# Nanobody variants against an Activator of Hsp90 ATPase homologue domain

The target was an Activator of Hsp90 ATPase homologue 1/2-like C-terminal domain-containing protein.

Target sequence: MRSVRGATVGDGTADREIVITRVISAPQELVFKAFTEVRHLSRWWGPDGFTTTTRAFEFRVGGEWNFVMHGPDGTDYQEWISWTEIAPPERIALLHGESRGDPNAFESVLTFESDGAAATRIEMHTLFPTKELRDEAIEKYHAIEGGQQTLSNLAAYVAEIVRKEVEG

Starting nanobody, numbered sequentially along the chain: EVQLVESGGGLVQPGGSLTLSCAASGFTLSSYFNAWYRQAPGKKRELVAGIDPNGGTKYMDSVKGRFTISRDNAKNSVYLQMNSLRAEDTAVYYCATFAGRRPIPSSVWGQGTLVTVSS

Predicted complex (target, then binder):
């Protein structure tokens, strides 16, 4: 899970990491597919109460998702994601910040592992530039809860897709 | 570990009043945007009222003049005073808190409290 470190000797990145895992009742390929098109991402991405408006989207290594998150208080948050690795159906790596070159940008690696024919174990491994940014994300912005809620929304979205496919 | 707990829901006659309370634990409520939402059966959840860290408030149009959101920092609680209640105010009411800053936006929600306006 260390995206930029290969050594096993005390690399010290644990205090900059958040790891969130969930089992989703859907096939691996479907769960992966939910990241590949903005029409899917816009339905499930982010915690409850926020909406998104996409300015640009290209799902390829080196491609970007440039979007705005709209908060319920009327605040707009500029968002930028660069896709750094795409290995269908098992892995996506990305860099996420406010804009290209954001010094506070963080890395996330998502892995998708089959857990039987109808379930997927997803892991979202986030690495912050500093311990202080990780700690602020947890303590001030409740990033663990936000990440868990985001994966819950993904689970609900893909369950809806599975139900529609079974029905017709 | 963060938590919001609502209370104060119940059955009330049209024209009546009710006060909803939301107590926060694990974080300081006044540092965030706090809101009351409601959801009637078969309808989308909608923002009813909100209060920001500076005390600024906002309301949906249909409740302006009837509902008042407030915050008591000493009790780490937010309130919704509902007056002149109507049948269309019947819903499950949720307290929510929003930290929409980097790197991952978040929201925390209570369990909901049912308000029924019926004669």
């Amino acid at each position: 899970m260390r995206s930029v470190r290969g050594a096993t000797v005390g690399d010290g990145t644990a205090d900059r990491e958040i790891v969130i895992t969930r089992v989703i009742s859907a096939p691996q390929e479907l769960v992966f597919k939910a990241f590949t098109e903005v029409r899917h991402l816009s339905r499930w991405w982010g915690p409850d109460g926020f909406t998104t408006t996409t300015r640009a989207f290209e799902f390829r290594v080196g491609g970007e998702w440039n979007f705005v998150m709209h908060g319920p208080d009327g605040t707009d948050y500029q968002e930028w994601i660069s896709w750094t690795e795409i290995a269908p159906p098992e892995r996506i790596a990305l860099l996420h910040g406010e804009s290209r070159g954001d010094p506070n940008a963080f890395e996330s690696v998502l892995t998708f592992e089959s857990d039987g024919a109808a379930a997927t174990r997803i892991e979202m491994h986030t690495l912050f530039p500093t311990k202080e940014l990780r700690d602020e994300a947890i303590e001030k912005y409740h990033a663990i809860e936000g990440g868990q809620q985001t994966l819950s929304n993904l689970a609900a979205y893909v369950a809806e897709i599975v139900r529609k496919e079974v029905e017709g | 570990e963060v938590q919001l707990v609502e209370s104060g829901g119940g059955l009330v006659q049209p024209g009546g009043s009710l006060t909803l309370s939301c107590a926060a634990s694990g974080f300081t409520l006044s540092s965030y945007f706090n809101a009351w939402y409601r959801q009637a059966p078969g309808k989308k959840r909608e923002l009813v009222a909100g209060i920001d860290p500076n005390g600024g408030t906002k309301y949906m149009d249909s409740v302006k003049g009837r509902f008042t959101i407030s915050r008591d920092n000493a009790k780490n609680s937010v309130y919704l005073q509902m007056n002149s209640l109507r049948a269309e105010d019947t819903a499950v009411y949720y307290c929510a808190t929003f930290a929409g800053r980097r790197p991952i936006p978040s929201s925390v929600w209570g369990q909901g409290t049912l308000v029924t306006v019926s004669s």

All structures and binding changes described here were computed, not measured at the bench.

## CDR3 and its footing on the target

Round 1 made the mutations A99→G/R101→S. Binder A99 had rested on target Y141, while R101 lay against target Y77 and Y141 and formed a salt bridge with E98. The result was a steep decline in predicted binding. No reliable pose emerged, perhaps because the shortened side chains left Y141 uncovered, and the starting design remained the parent sequence.

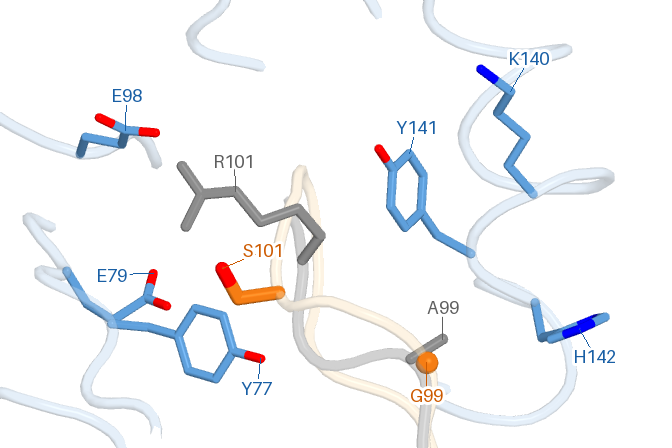
A99→G/R101→S near target Y77, E98 and Y141, with old side chains gray, new ones orange and target residues blue. These views use one predicted model apiece and draw its polar contacts as dashes; the text follows the consensus of the predictions, so the two can differ.

Round 2 tried F98→S, replacing a binder ring seated on target G49, F50 and P72. Following this mutation, the complex was predicted to be far less stable. The binder could not be placed with confidence, and serine was probably too small and polar for that patch.

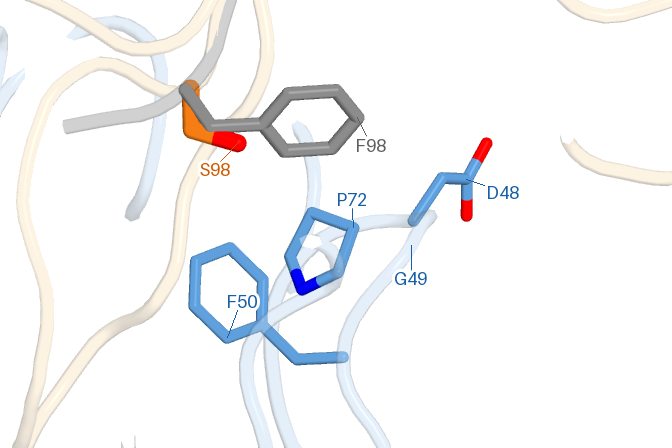
F98→S, laid onto the parent's pose, beside target G49, F50 and P72.

In round 3, S107→Y changed a serine hydrogen-bonded to target Q149 and the backbone of D48. The binder ended up with much worse predicted binding and no convincing pose. A tyrosine presumably could not reproduce those short polar contacts.

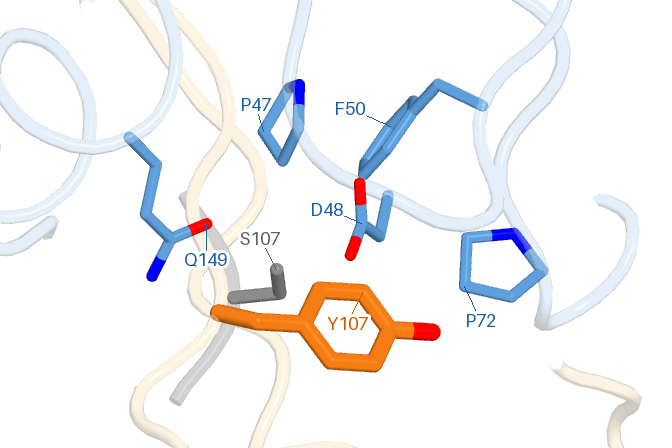
S107→Y beside target D48, F50 and Q149.

Round 4 introduced P103→F where proline had touched target F106, F128 and A137. In predicted binding, the variant far outperformed the parent sequence, and it was carried forward. The phenylalanine still met target F106 but now lay along H96, G97, E98 and N104, suggesting a benefit from reaching that strand and the adjoining loop.

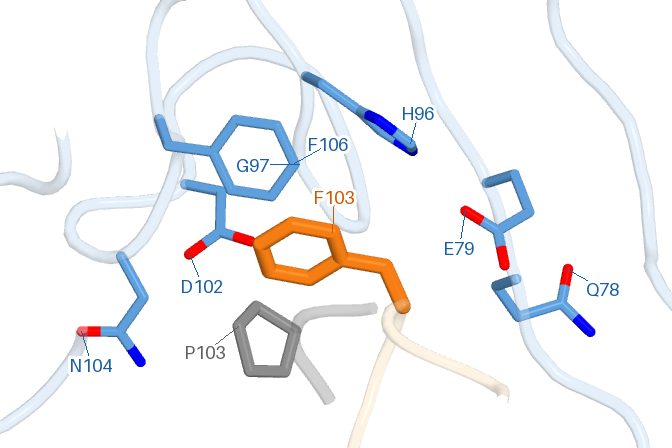
P103→F, with the old binder laid onto the new pose, near target H96, G97 and F106.

Round 5 combined R101→V/F103→N. Binder R101 by then paired with target E136 and leaned on Y141, while F103 covered the patch around target H96. Once these mutations were in, the nanobody became a tighter predicted binder, and both were kept. V101 retained the Y141 contact, and N103 hydrogen-bonded to the backbone and side chain of H96 while resting on target G97 and E98. Those bonds may have helped, though neither mutation was tested separately.

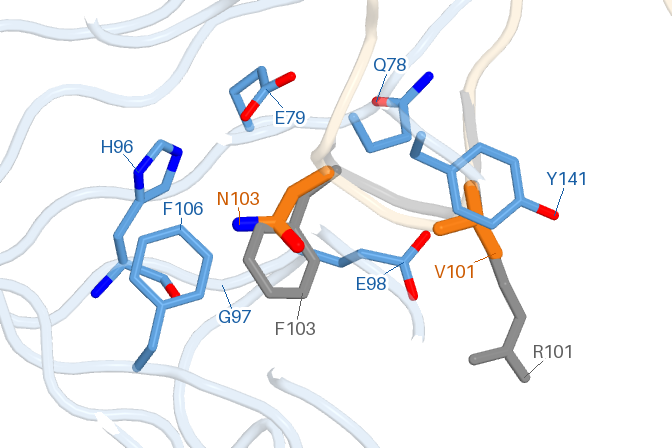
R101→V/F103→N among target H96, G97, E98 and Y141.

## CDR1 and the flanks of CDR3

Round 6 made F27→S, removing a CDR1 ring that lay against target H142. Predicted binding was essentially preserved, and the parent sequence kept F27. The serine hydrogen-bonded to H142, binder V2 and Y32 gained contact with that histidine, and the V2 backbone bonded to target E145. Together these may have made up for the ring.

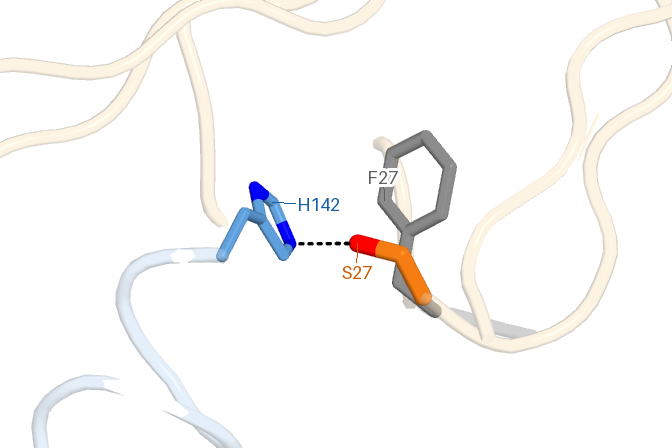
F27→S beside target H142.

Round 7 paired G100→M/S107→Q. Binder G100 had only grazed target Y77 and Y141, whereas S107 bonded to D48 and Q149. The pair brought a large drop in predicted binding and no dependable pose. Disrupting the serine's bonds was a plausible cause, but the methionine may also have contributed.

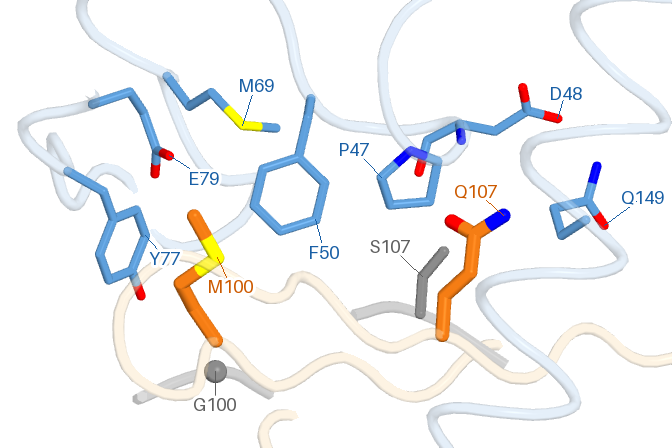
G100→M/S107→Q near target D48, Y77 and Q149.

Round 8 tested F33→L/F98→V. Binder F33 had covered target P72 and D73, and F98 had covered G49, F50 and P72. After these mutations, the modelled complex was much less stable, with its pose uncertain. Both replacements were hydrophobic, so size or ring shape probably mattered at one or both sites.

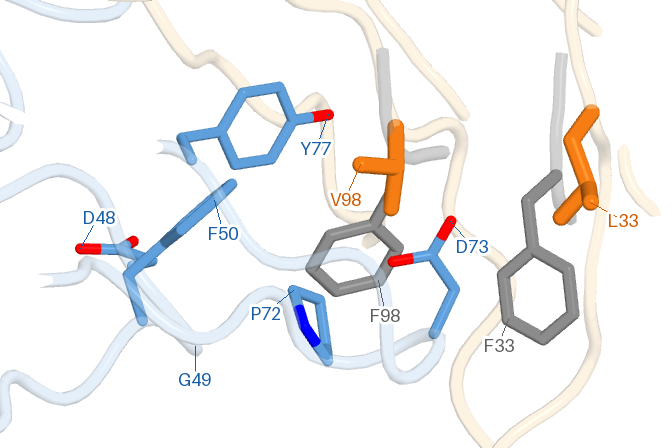
F33→L/F98→V beside target F50, P72 and D73.

## The middle of CDR3, near target H96 and E98

In round 9, R102→S replaced an arginine that lay along target E98 and N104 and formed a salt bridge with E136. The nanobody came out binding far worse in the prediction. Serine still touched E98 and hydrogen-bonded to it, but apparently could not match arginine's reach and charge in this acidic neighbourhood.

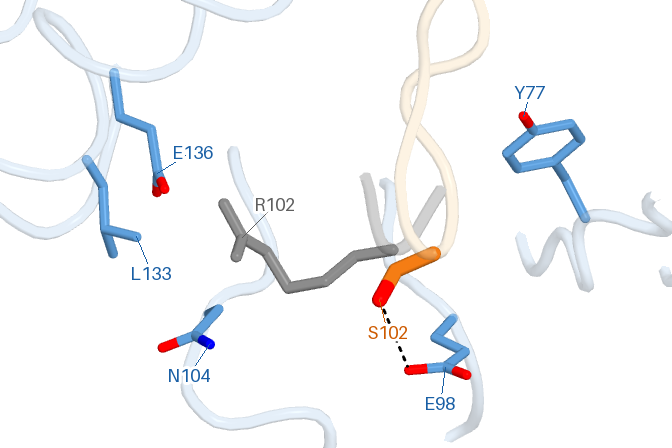
R102→S near target E98, N104 and E136.

Round 10 made R102→P/N103→G, changing that same arginine and the asparagine bonded to target H96. The variant's predicted binding fell short of the parent sequence. P102 touched target E98, the G103 backbone bonded to E79, and binder I104 gained target F128, A137 and A143, while binder P105 lost Y77. This repacking may explain why the penalty was milder than for R102→S.

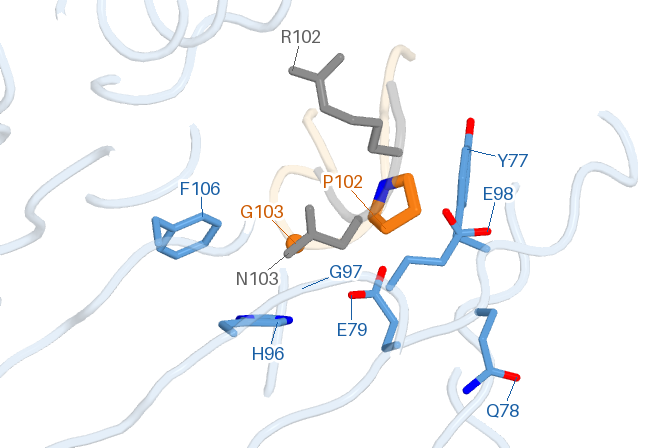
R102→P/N103→G near target E79, H96 and E98.

Round 11 tried D52→N/N103→L. Binder D52, in CDR2, had no consistent partner, while N103 engaged target H96, G97 and E98. With these mutations, the nanobody became a much weaker predicted binder. N52 merely brushed target D73, and L103 sat on G97 and F106, with contacts also shifting around target H142. Losing the H96 bonds seemed the likelier cause, although D52→N could not be excluded.

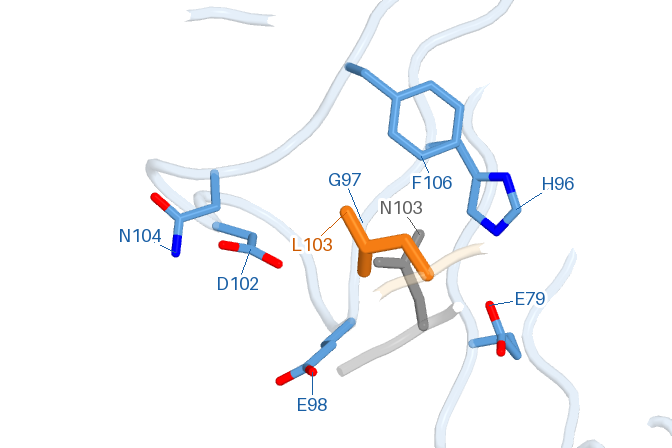
N103→L beside target H96, G97 and F106.

Round 12 made N103→P alone, exchanging the partner of target H96 for the starting proline. Predicted binding was greatly diminished. Proline settled against target F106, F128, A137 and Y141, binder V101 moved from Y141 to Y77, and binder K58 lost its bond to target P72. This isolated a preference for asparagine over proline, plausibly because it held the loop against the H96 strand.

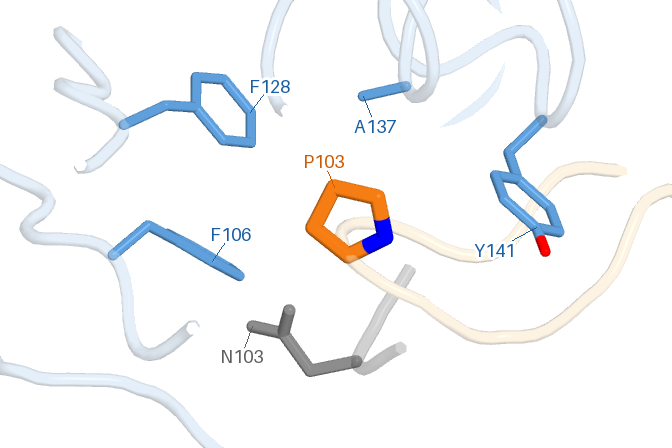
N103→P, with the old binder laid onto the new pose, near target F106, F128, A137 and Y141.

## The C-terminal side of CDR3, near target F50 and Q149

Round 13 tested S107→G, removing the side chain from the position bonded to target D48 and Q149. What followed was a sharp decline in predicted binding, without a trustworthy pose. Since glycine adds no bulk, the serine's hydroxyl itself appeared to matter.

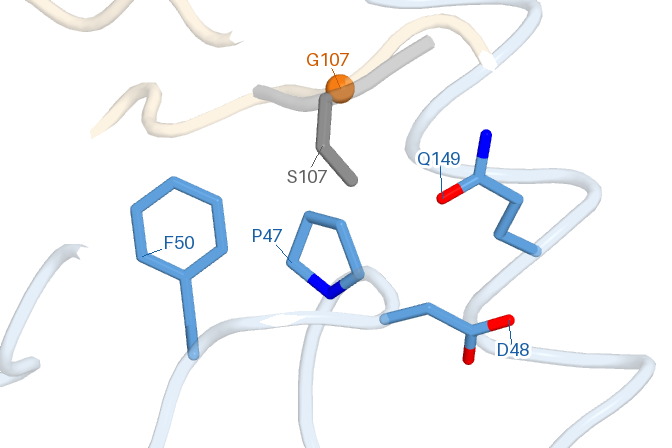
S107→G beside target D48 and Q149.

Round 14 introduced P105→I where proline had nestled among target P47, F50, M69 and Y77. Following the mutation, the complex was predicted to be more stable, and this variant became the parent sequence. Isoleucine kept the same partners, and binder Y32 gained contact with target H142. The branched side chain may have filled the hydrophobic pocket more snugly.

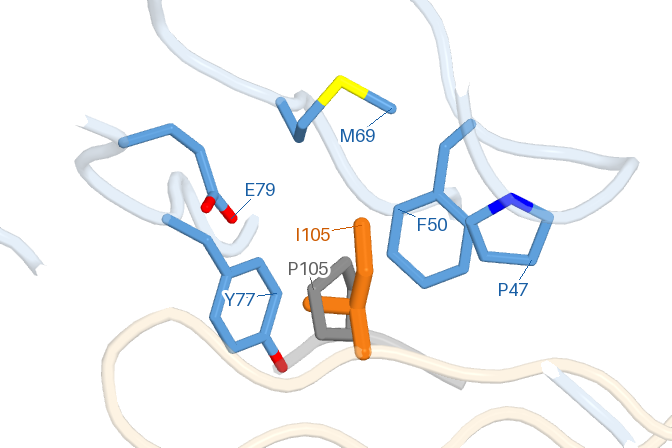
P105→I among target P47, F50, M69 and Y77.

Round 15 combined N103→Y/I105→W, enlarging the residues at target H96 and in the F50 pocket. The binder ended up with far poorer predicted binding. Y103 touched only target F106, while W105 kept the pocket and extended to E79 and H96. Binder R102 lost its salt bridge to E136 and S107 its backbone bond to Q149, suggesting that the added bulk displaced the loop.

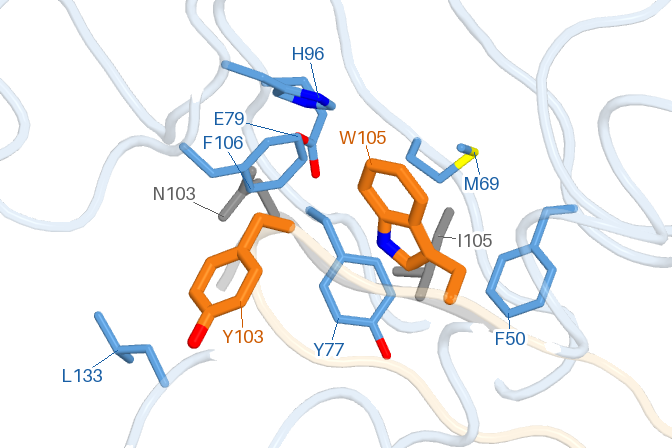
N103→Y/I105→W near target F50, M69, H96 and F106.

Round 16 made V101→N/S106→L. Binder V101 had leaned on target Y141, and S106 had hydrogen-bonded to that residue's backbone. In predicted binding, the variant trailed far behind the parent sequence. N101 still touched Y141, but L106 traded the bond for contact with target H142 and E145. Binder F27 and Y32 no longer packed against H142, nor A99 against Y141, so the leucine may have crowded its neighbours, though its effect was not isolated.

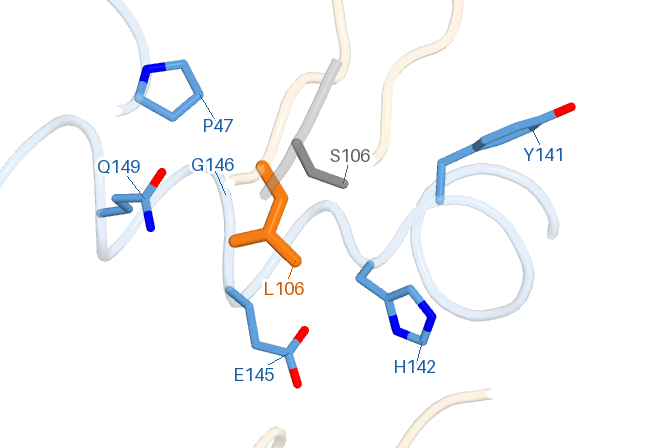
S106→L beside target Y141, H142 and E145.

Round 17 tried S107→K at the serine bonded to target D48 and Q149. Once lysine was introduced, the nanobody became a far weaker predicted binder with no well-defined pose. As with glutamine, a longer polar side chain seemed unable to match the serine's geometry.

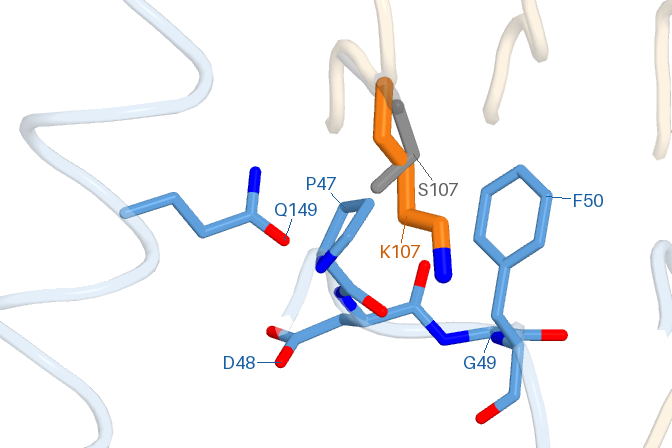
S107→K, laid onto the parent's pose, near target D48, F50 and Q149.

## The interface as a whole

The best design came from round 14. It carried R101→V/P103→N/P105→I relative to the start and was predicted to bind far better.

Final sequence: EVQLVESGGGLVQPGGSLTLSCAASGFTLSSYFNAWYRQAPGKKRELVAGIDPNGGTKYMDSVKGRFTISRDNAKNSVYLQMNSLRAEDTAVYYCATFAGVRNIISSVWGQGTLVTVSS

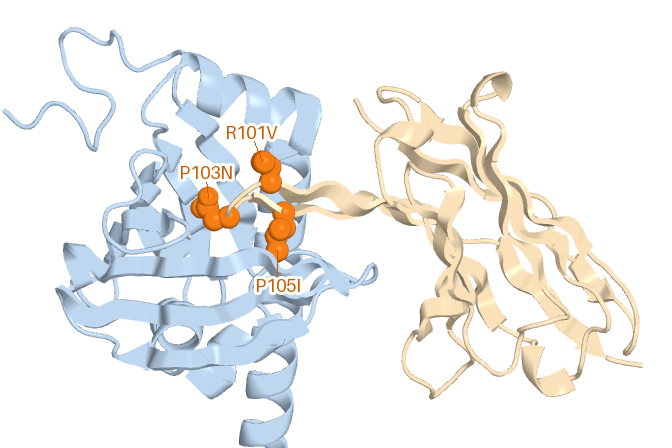
The final complex, with the target pale blue, the binder pale orange and the side chains that differ from the start as orange spheres.

The predictions favored an interface carried mainly by CDR3. The clearest preferences, each tested by a single mutation, were for the binder's F98 ring on target G49, F50 and P72, its long, positive R102 near target E98 and E136, and its small S107 bonding to target D48 and Q149. At binder 103 they favored an asparagine able to bond to target H96, and at 105 a medium-sized hydrophobe, isoleucine, against target P47, F50, M69 and Y77.

Paired mutations gave less direct support for keeping binder F33 on target P72 and D73, and binder A99, V101 and S106 around target Y141. Binder position 27 tolerated either phenylalanine or serine. The predictions argued against replacing S107, cutting F98 or R102 down to serine, or placing proline at 103. More tentatively, they disfavored large rings at 103 and 105 together and a bulky side chain at 106.